# Side-chain substitutions at an antibody interface with a BON domain protein

The surface covered by the starting antibody Fv spanned several strands, a loop and the flanking helices of a BON domain-containing protein from Armatimonas. Every statement about binding below, like every structure, came from computation and not from experiment.

Target sequence: MEANKHLAQKSLAAKSIEEKLKNNRTLRDVRREMGKFCLDCTKITLSIRRGTLTIFGKFAPLSGNESIFSDELKALTRALQGMAEVDKVIFQ

Starting design: VH: QVQLVQSGAEVKKPGASVKVSCKASGYIFDLSHINWMRQAPGQGLEWMGWIWPLTGDTTYADKFQGRVTFTLDTSISTAYMELSRLRSDDTAVYYCARLYVPPNGVPLFDIWGQGTLVTVSS VL: DVVMTQSPLSLPVTLGQPASISCRSSQSLLDDEGYNYLHWYLQKPGQSPQLLIYEVSNRFSGVPDRFSGSGSGTDFTLKISRVEAEDVGVYYCMQTFEEPPTFGQGTKLEIK

This is the structural model for those sequences.
Amino acid sequence: MEANKHLAQKSLAAKSIEEKLKNNRTLRDVRREMGKFCLDCTKITLSIRRGTLTIFGKFAPLSGNESIFSDELKALTRALQGMAEVDKVIFQ
Amino acid sequence: QVQLVQSGAEVKKPGASVKVSCKASGYIFDLSHINWMRQAPGQGLEWMGWIWPLTGDTTYADKFQGRVTFTLDTSISTAYMELSRLRSDDTAVYYCARLYVPPNGVPLFDIWGQGTLVTVSS
Amino acid sequence: DVVMTQSPLSLPVTLGQPASISCRSSQSLLDDEGYNYLHWYLQKPGQSPQLLIYEVSNRFSGVPDRFSGSGSGTDFTLKISRVEAEDVGVYYCMQTFEEPPTFGQGTKLEIK
Repeated sequence: MEANKHLAQKSLAAKSIEEKLKNNRTLRDVRREMGKFCLDCTKITLSIRRGTLTIFGKFAPLSGNESIFSDELKALTRALQGMAEVDKVIFQ
Repeated sequence: QVQLVQSGAEVKKPGASVKVSCKASGYIFDLSHINWMRQAPGQGLEWMGWIWPLTGDTTYADKFQGRVTFTLDTSISTAYMELSRLRSDDTAVYYCARLYVPPNGVPLFDIWGQGTLVTVSS
Repeated sequence: DVVMTQSPLSLPVTLGQPASISCRSSQSLLDDEGYNYLHWYLQKPGQSPQLLIYEVSNRFSGVPDRFSGSGSGTDFTLKISRVEAEDVGVYYCMQTFEEPPTFGQGTKLEIK
């Protein structure tokens, strides 16, 4: 009884650390992917939890690229949806 | 300021279809998933699915697959839910709701439309 | 699908007295980072549901501090320290851990 509770607690802590490390790698990959598009991402904050990527803030067009902004945002969205650890993308 | 305003009540006969509208204001319509729920009289809430205006992607609950269709008119920030081959047990109040994720949080529905009563009777 | 079970389903309360509502899920709503995907809604008579408490214990904007939530994993509780007339309605717990998101059956709070 008590030994099983301690083993469960240790396993849960190890999974939490692994999940945080995986999430940090995923967020770095998301930032790298965002850099491939003509979008100003300087006001964007990111989080990821259980495969749900949440993007806070507003993208802006890069100077001189206003006409392709909508297309670039949709293309980024599709690229993010294709990433292995991203199951869902939400803008806030 | 954020609002979802739905179309008015409808009375339909079995076998017909109904199309409920959900007009958004006070936020960027394209960015947030619109979820649909229903509530039969005196009963609890049942999720029907969502549509994402940015991409047009949809998901339908298994129970409604093949009978429900979500569509959009982004020029007027409006989502639609069409339910076909109506039965008497489709009588319910239908709601749209916005998916929201708080900072460092988990998904929830923060803003709901006022509801649309659909009555199906012979 | 995750089954959400509330008790009681009917909750008559004397004005000014405390109230407590239980919600159980058929599986844990706790993720590997310690977040519980459990929210509480209030549906006042003739209205649509409104968010009350999110992520177990966080009061949504404008919700009075007499509302509090607790619990983790599969067992959750909503408490009202002093029931007021405006608290009448049906309370729902809802999970967003798995798709489809699912609701409890509802707890109808009435002033007796």

Residues were numbered sequentially along each chain, without an antibody numbering scheme. Binder residues carry the prefix heavy or light, and unprefixed residues belong to the target. The heavy chain covered the strand from K88 to Q92 and the helix bearing T77 and R78, while the light chain lay over R49, R50 and the helix bearing E19. Each step was made on the best design so far, termed the reference, and compared with it.

## 1. Heavy V101Y

Heavy V101, in CDR-H3, rested against the strand residues T54 and I90 and was replaced by tyrosine. Predicted affinity for the variant went down, and the starting design remained the reference. The tyrosine could not be placed reliably, so its contacts offered no explanation.

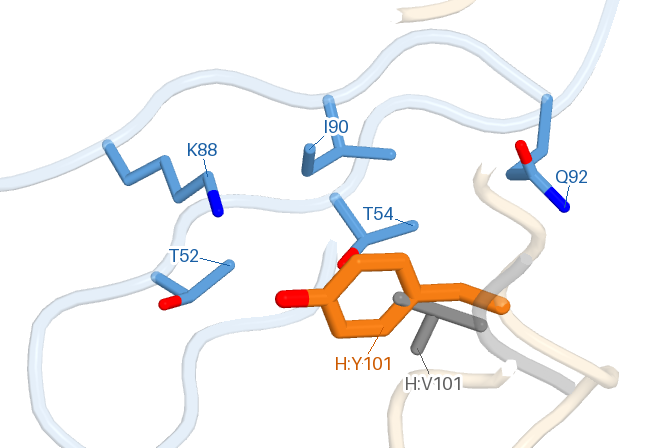
Heavy V101Y is shown with the old side chain in gray, the new one in orange, and target residues T52, T54, K88, I90 and Q92 in blue. Only one of the repeated predictions is pictured each time, with dashes for its possible hydrogen bonds; only those that persist from model to model count as bonds in the text.

## 2. Heavy T55L

Leucine replaced heavy T55 of CDR-H2, which lay against R78 and shared a backbone hydrogen bond with it. After this substitution, the modelled affinity was much higher, and the variant became the reference. Leucine reached along the helix to K74, T77 and R78. Covering the nonpolar parts of these side chains probably outweighed the losses, which included the hydrogen bond and the salt bridge between heavy D57 and R78.

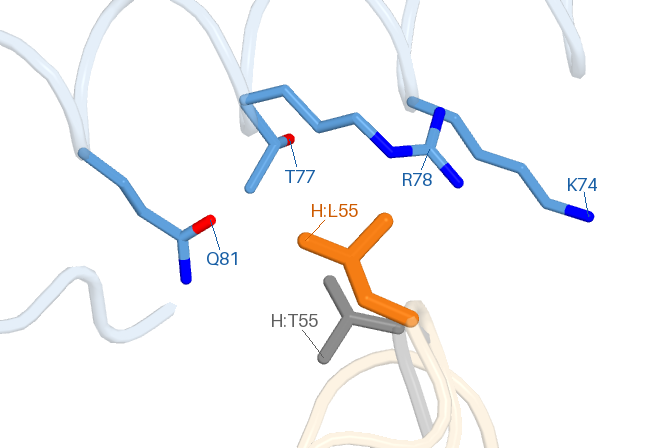
Heavy T55L is shown beside K74, T77, R78 and Q81.

## 3. Heavy V101Y

Tyrosine was introduced at heavy V101, which still contacted T54 and I90 in the new reference. The prediction was for far weaker binding, and the substitution was discarded. Tyrosine met T52, I90 and Q92, with a backbone hydrogen bond to Q92, but left T54. Heavy L99 also lost I90 and light Y37 lost R49, suggesting that the ring disturbed a close fit.

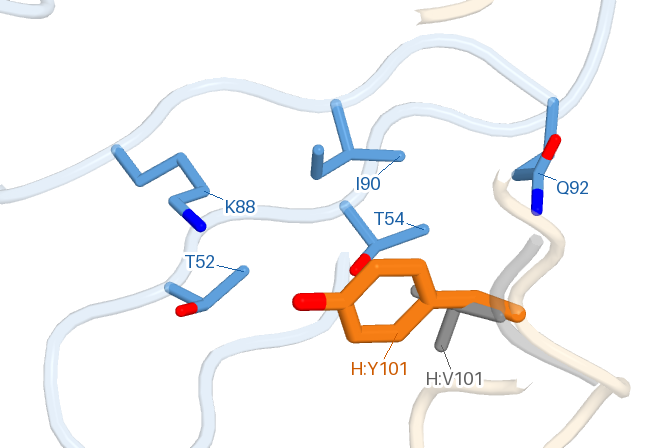
Heavy V101Y is shown with T52, T54, K88, I90 and Q92.

## 4. Heavy Y100D + light E33F

Heavy Y100 (CDR-H3) leaned on Q92, while light E33 (CDR-L1) touched E19 and formed a salt bridge with R49. Following their replacement by aspartate and phenylalanine, the Fv was expected to bind much less tightly, and the reference stood. Aspartate hydrogen-bonded to Q92, and phenylalanine lay along E19, K20 and N23. Losing either the charge pair or the tyrosine ring could have been responsible.

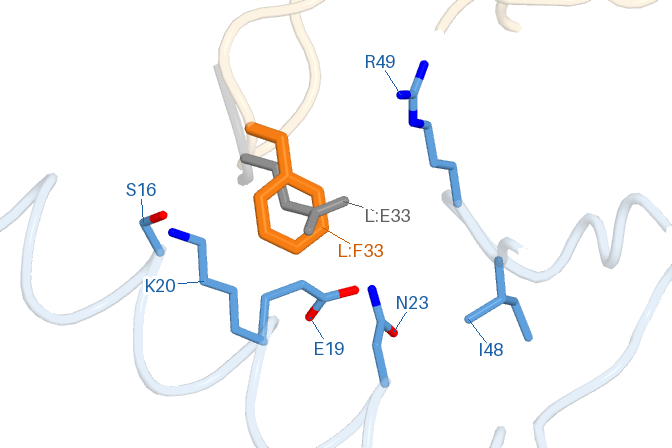
Light E33F is shown with S16, E19, K20, N23, I48 and R49.

## 5. Light Y35I

Light Y35, in CDR-L1, lay against R49 and hydrogen-bonded to it before being changed to isoleucine. Predicted affinity for this variant rose, and the substitution was carried forward. Isoleucine only grazed R49, light Y37 lost contact with that arginine, and a backbone hydrogen bond to it passed from heavy G105 to heavy N104. The loops may have settled more favorably, although the contacts did not clearly explain the gain.

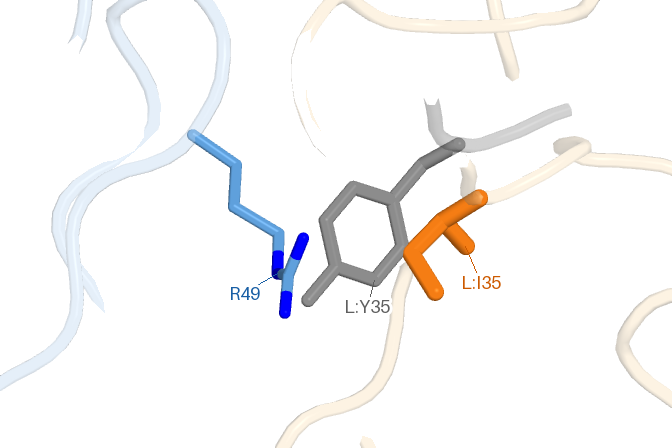
Light Y35I is shown beside R49.

## 6. Heavy L55W + heavy D57L

In CDR-H2, heavy L55 covered K74, T77 and R78, whereas heavy D57 scarcely reached Q81. After their exchange for tryptophan and leucine, the computed affinity was much lower, and neither was kept. Tryptophan retained K74 and R78 but not T77, and the new leucine found no stable partner. The indole may have fitted the helix poorly, or removing an acid near basic residues may have been costly.

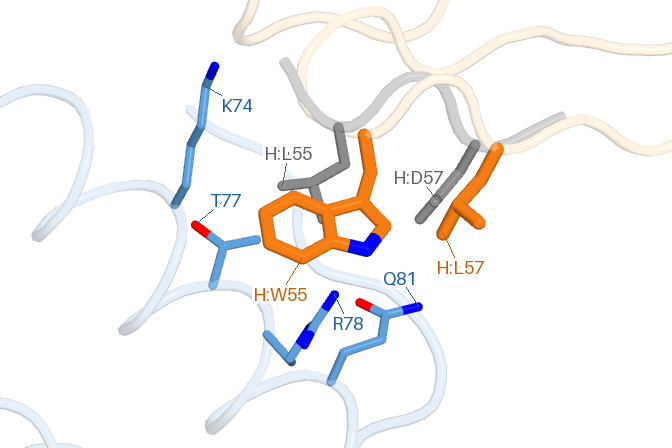
Heavy L55W + heavy D57L is shown with K74, T77, R78 and Q81.

## 7. Heavy P102E

Glutamate replaced heavy P102, a CDR-H3 residue in marginal contact with F56. The modelled result was a large drop in binding, leaving the reference unchanged. Glutamate made no lasting contact with the target. Because proline restricts the backbone, its contribution may have been to hold the loop in shape.

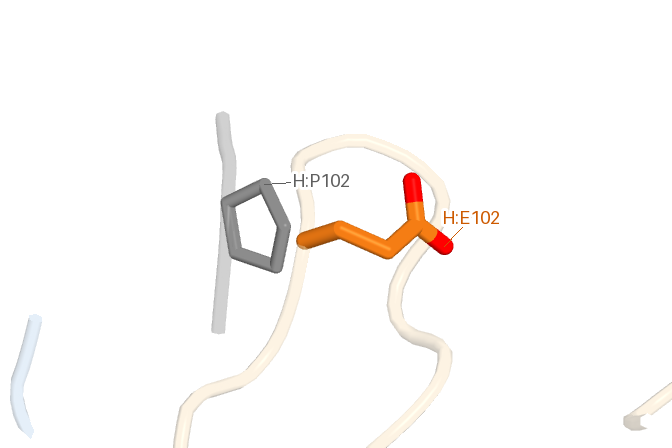
Heavy P102E is shown, with no target residue close enough to be drawn.

## 8. Heavy V106I

Heavy V106, in CDR-H3, brushed R49 and was enlarged to isoleucine. Following this substitution, the Fv was predicted to bind about as tightly as the reference, which was retained. Isoleucine was equally peripheral, so its extra carbon probably had little to cover. Elsewhere, light E33 gained contact with E19, and light D32 lost its backbone hydrogen bond to S16.

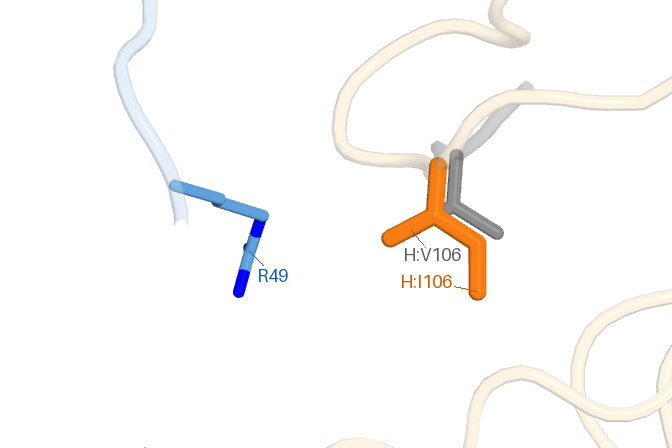
Heavy V106I is shown beside R49.

## 9. Heavy W50R

Arginine replaced heavy W50 of CDR-H2, which lay just within reach of K88. Predicted affinity for the variant fell, and it was set aside. The arginine pressed against K88, bringing positive charges together. Repulsion was a likely cause, and a new contact between light D32 and K15 apparently did not compensate.

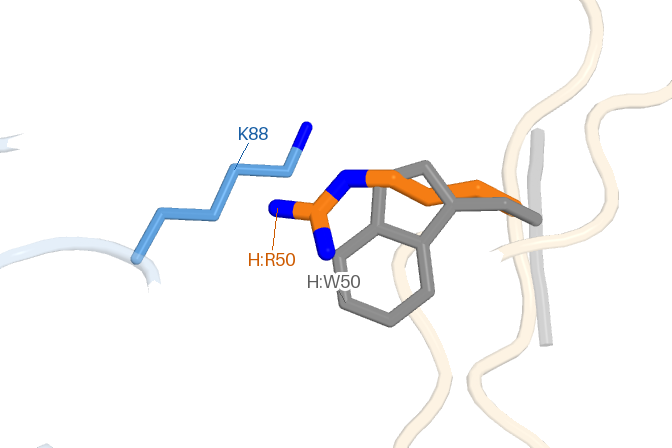
Heavy W50R is shown beside K88.

## 10. Heavy L99E + light F97L

Heavy L99 (CDR-H3) sat on I90, and light F97 (CDR-L3) lay against R50 with a backbone hydrogen bond to it. After their conversion to glutamate and leucine, the modelled affinity was lower, and the reference held. Glutamate left I90 for a salt bridge with K88, which heavy W50 also engaged, while leucine kept R50 without the hydrogen bond. The new charge pair seemingly failed to repay these losses, though neither substitution was tested alone.

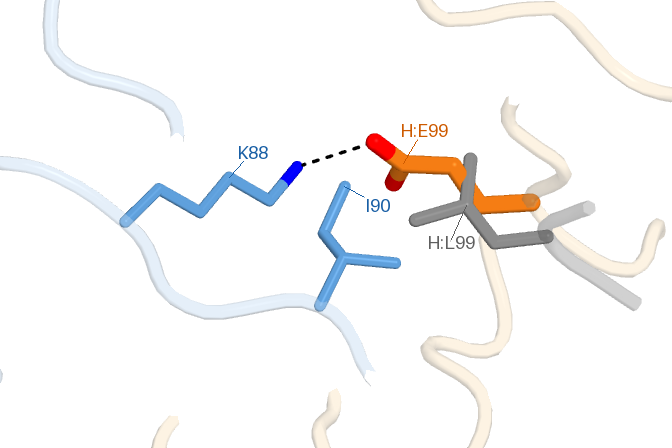
Heavy L99E is shown with K88 and I90.

## 11. Heavy W52F + light F97Y

This step exchanged aromatic rings at heavy W52 (CDR-H2), which contacted T77, V89 and F91, and at light F97, which held R50. The prediction was for stronger binding, and both substitutions entered the reference. Phenylalanine kept T77 and F91, while tyrosine preserved the existing contacts with R50 and added a hydrogen bond. K88 gained a salt bridge with light E99 and contact with heavy W50. The added polar interactions plausibly helped, but neither substitution could be credited separately.

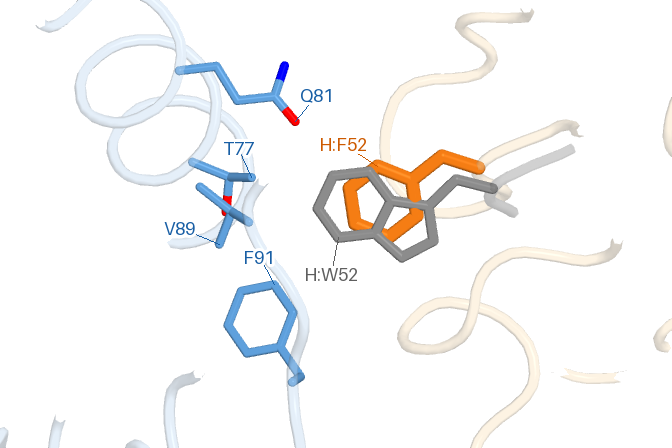
Heavy W52F is shown with T77, Q81, V89 and F91.

## 12. Heavy V101H + light E98Q

Heavy V101 rested on T54 and I90, and light E98 (CDR-L3) only skimmed R50. Following their replacement by histidine and glutamine, the Fv was expected to bind less tightly, and the pair was dropped. Histidine contacted T54, I90 and Q92 and hydrogen-bonded to T54, while glutamine stayed marginal. Light Y97 lost its added hydrogen bond to R50. As with tyrosine, a ring at heavy position 101 may have shifted the fit, although the glutamine could have contributed.

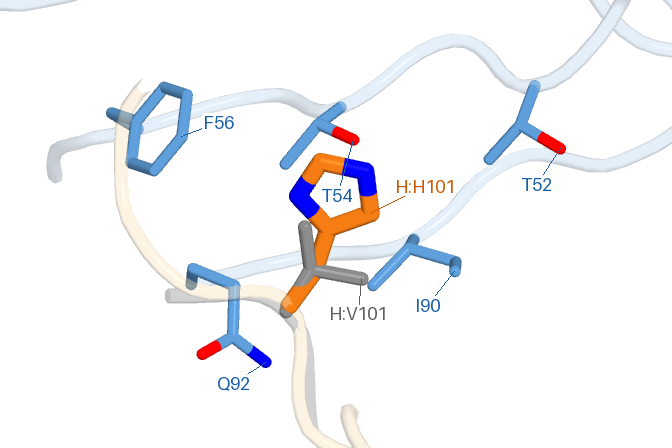
Heavy V101H is shown with T52, T54, F56, I90 and Q92.

## 13. Heavy V106I

Heavy V106, still at the fringe of R49, was changed to isoleucine in the updated reference. Predicted affinity stayed about the same, and valine was kept. Isoleucine likewise hardly met R49, and the backbone hydrogen bond between heavy N104 and that arginine disappeared without evident cost.

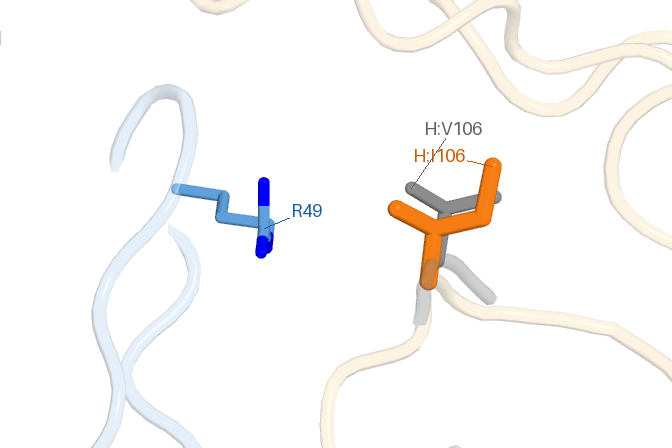
Heavy V106I is shown near R49.

## 14. Light E98R

Arginine reversed the charge of light E98, which made only glancing contact with R50. After this substitution, the computed affinity was essentially unchanged, and the reference remained. The new positive charge lay near R50 without a clear penalty, perhaps because a flexible, peripheral side chain could be screened by solvent.

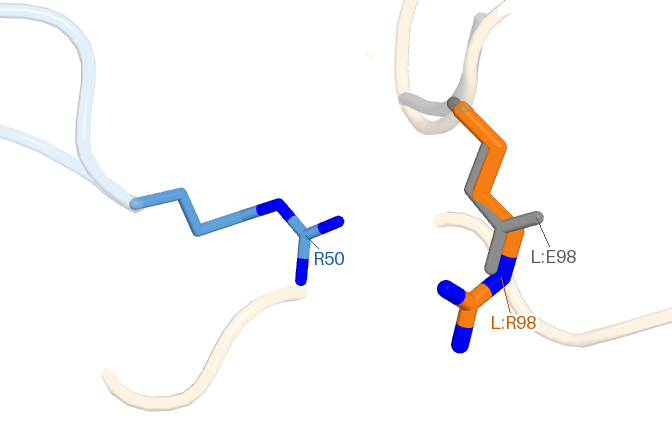
Light E98R is shown beside R50.

## 15. Heavy H33Q + light Y37N

Heavy H33 (CDR-H1), lying against K88, became glutamine, and light Y37 (CDR-L1), again spanning R49 and R50, became asparagine. The modelled result was far weaker binding, and both were rejected. The amides only brushed K88 and R50, respectively. Light D32 also lost its backbone hydrogen bond to S16, and light E33 its salt bridge with R49. One or both rings probably supplied a supporting surface that the amides lacked.

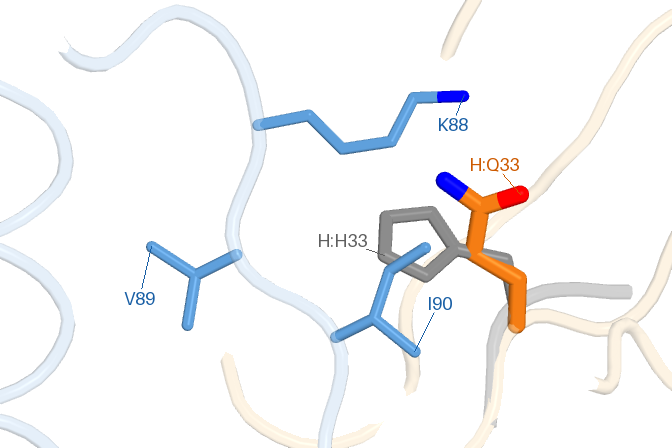
Heavy H33Q is shown with K88, V89 and I90.

## 16. Light Y37Q

Light Y37, in contact with R49 and R50, was changed to glutamine. Following this substitution, the Fv was predicted to bind less tightly, and tyrosine was retained. Glutamine hardly reached R50, light Y97 lost its added hydrogen bond, and light E99 lost its salt bridge with K88. Light E33 also approached the like-charged E19. Although CDR-H3 gained contacts with I90 and Q92, the result suggested that the tyrosine ring helped to seat the light chain.

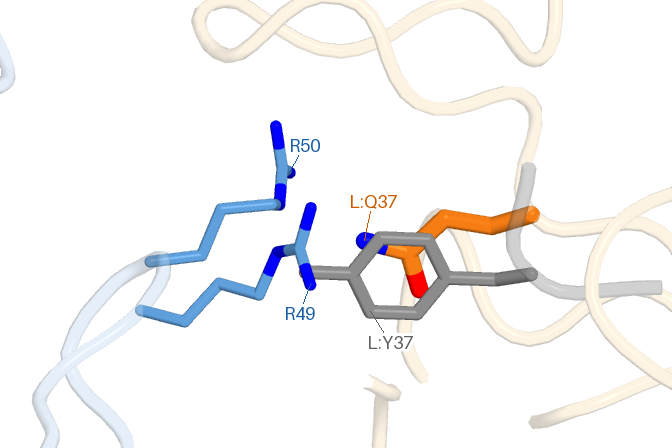
Light Y37Q is shown with R49 and R50.

## The resulting design and the preferences of the target

The best design carried heavy W52F + heavy T55L + light Y35I + light F97Y. Its predicted binding was far stronger than that of the starting Fv, and its interface was modelled with confidence.

Final design: VH: QVQLVQSGAEVKKPGASVKVSCKASGYIFDLSHINWMRQAPGQGLEWMGWIFPLLGDTTYADKFQGRVTFTLDTSISTAYMELSRLRSDDTAVYYCARLYVPPNGVPLFDIWGQGTLVTVSS VL: DVVMTQSPLSLPVTLGQPASISCRSSQSLLDDEGINYLHWYLQKPGQSPQLLIYEVSNRFSGVPDRFSGSGSGTDFTLKISRVEAEDVGVYYCMQTYEEPPTFGQGTKLEIK

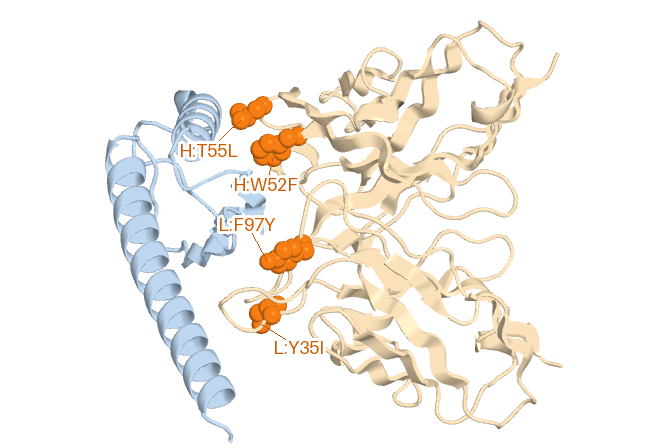
The final complex is shown with the target in pale blue, the binder in pale orange, and the side chains that differ from the start as orange spheres.

On the heavy chain, the predictions favored closely fitting nonpolar side chains. Heavy L55 covered the helix at K74, T77 and R78, and heavy L31, F52 and L54 gathered around the target's F91. Heavy L99 and the compact heavy V101 covered I90, with proline preferred over glutamate at heavy position 102.

Around the basic residues, the predictions favored rings accompanied by acids. Light Y37 and light Y97 lay against R50, and light D31 and light E33 paired with R49. Heavy H33, heavy W50 and light E99 surrounded K88. Light position 35 was an exception, where isoleucine was preferred to tyrosine, while heavy position 106 and light position 98 were indifferent to the single substitutions tried.

The predictions argued against a ring at heavy position 101, a positive charge at heavy position 50, and an amide in place of light Y37. They also suggested caution in trading an established nonpolar fit for a new hydrogen bond or salt bridge.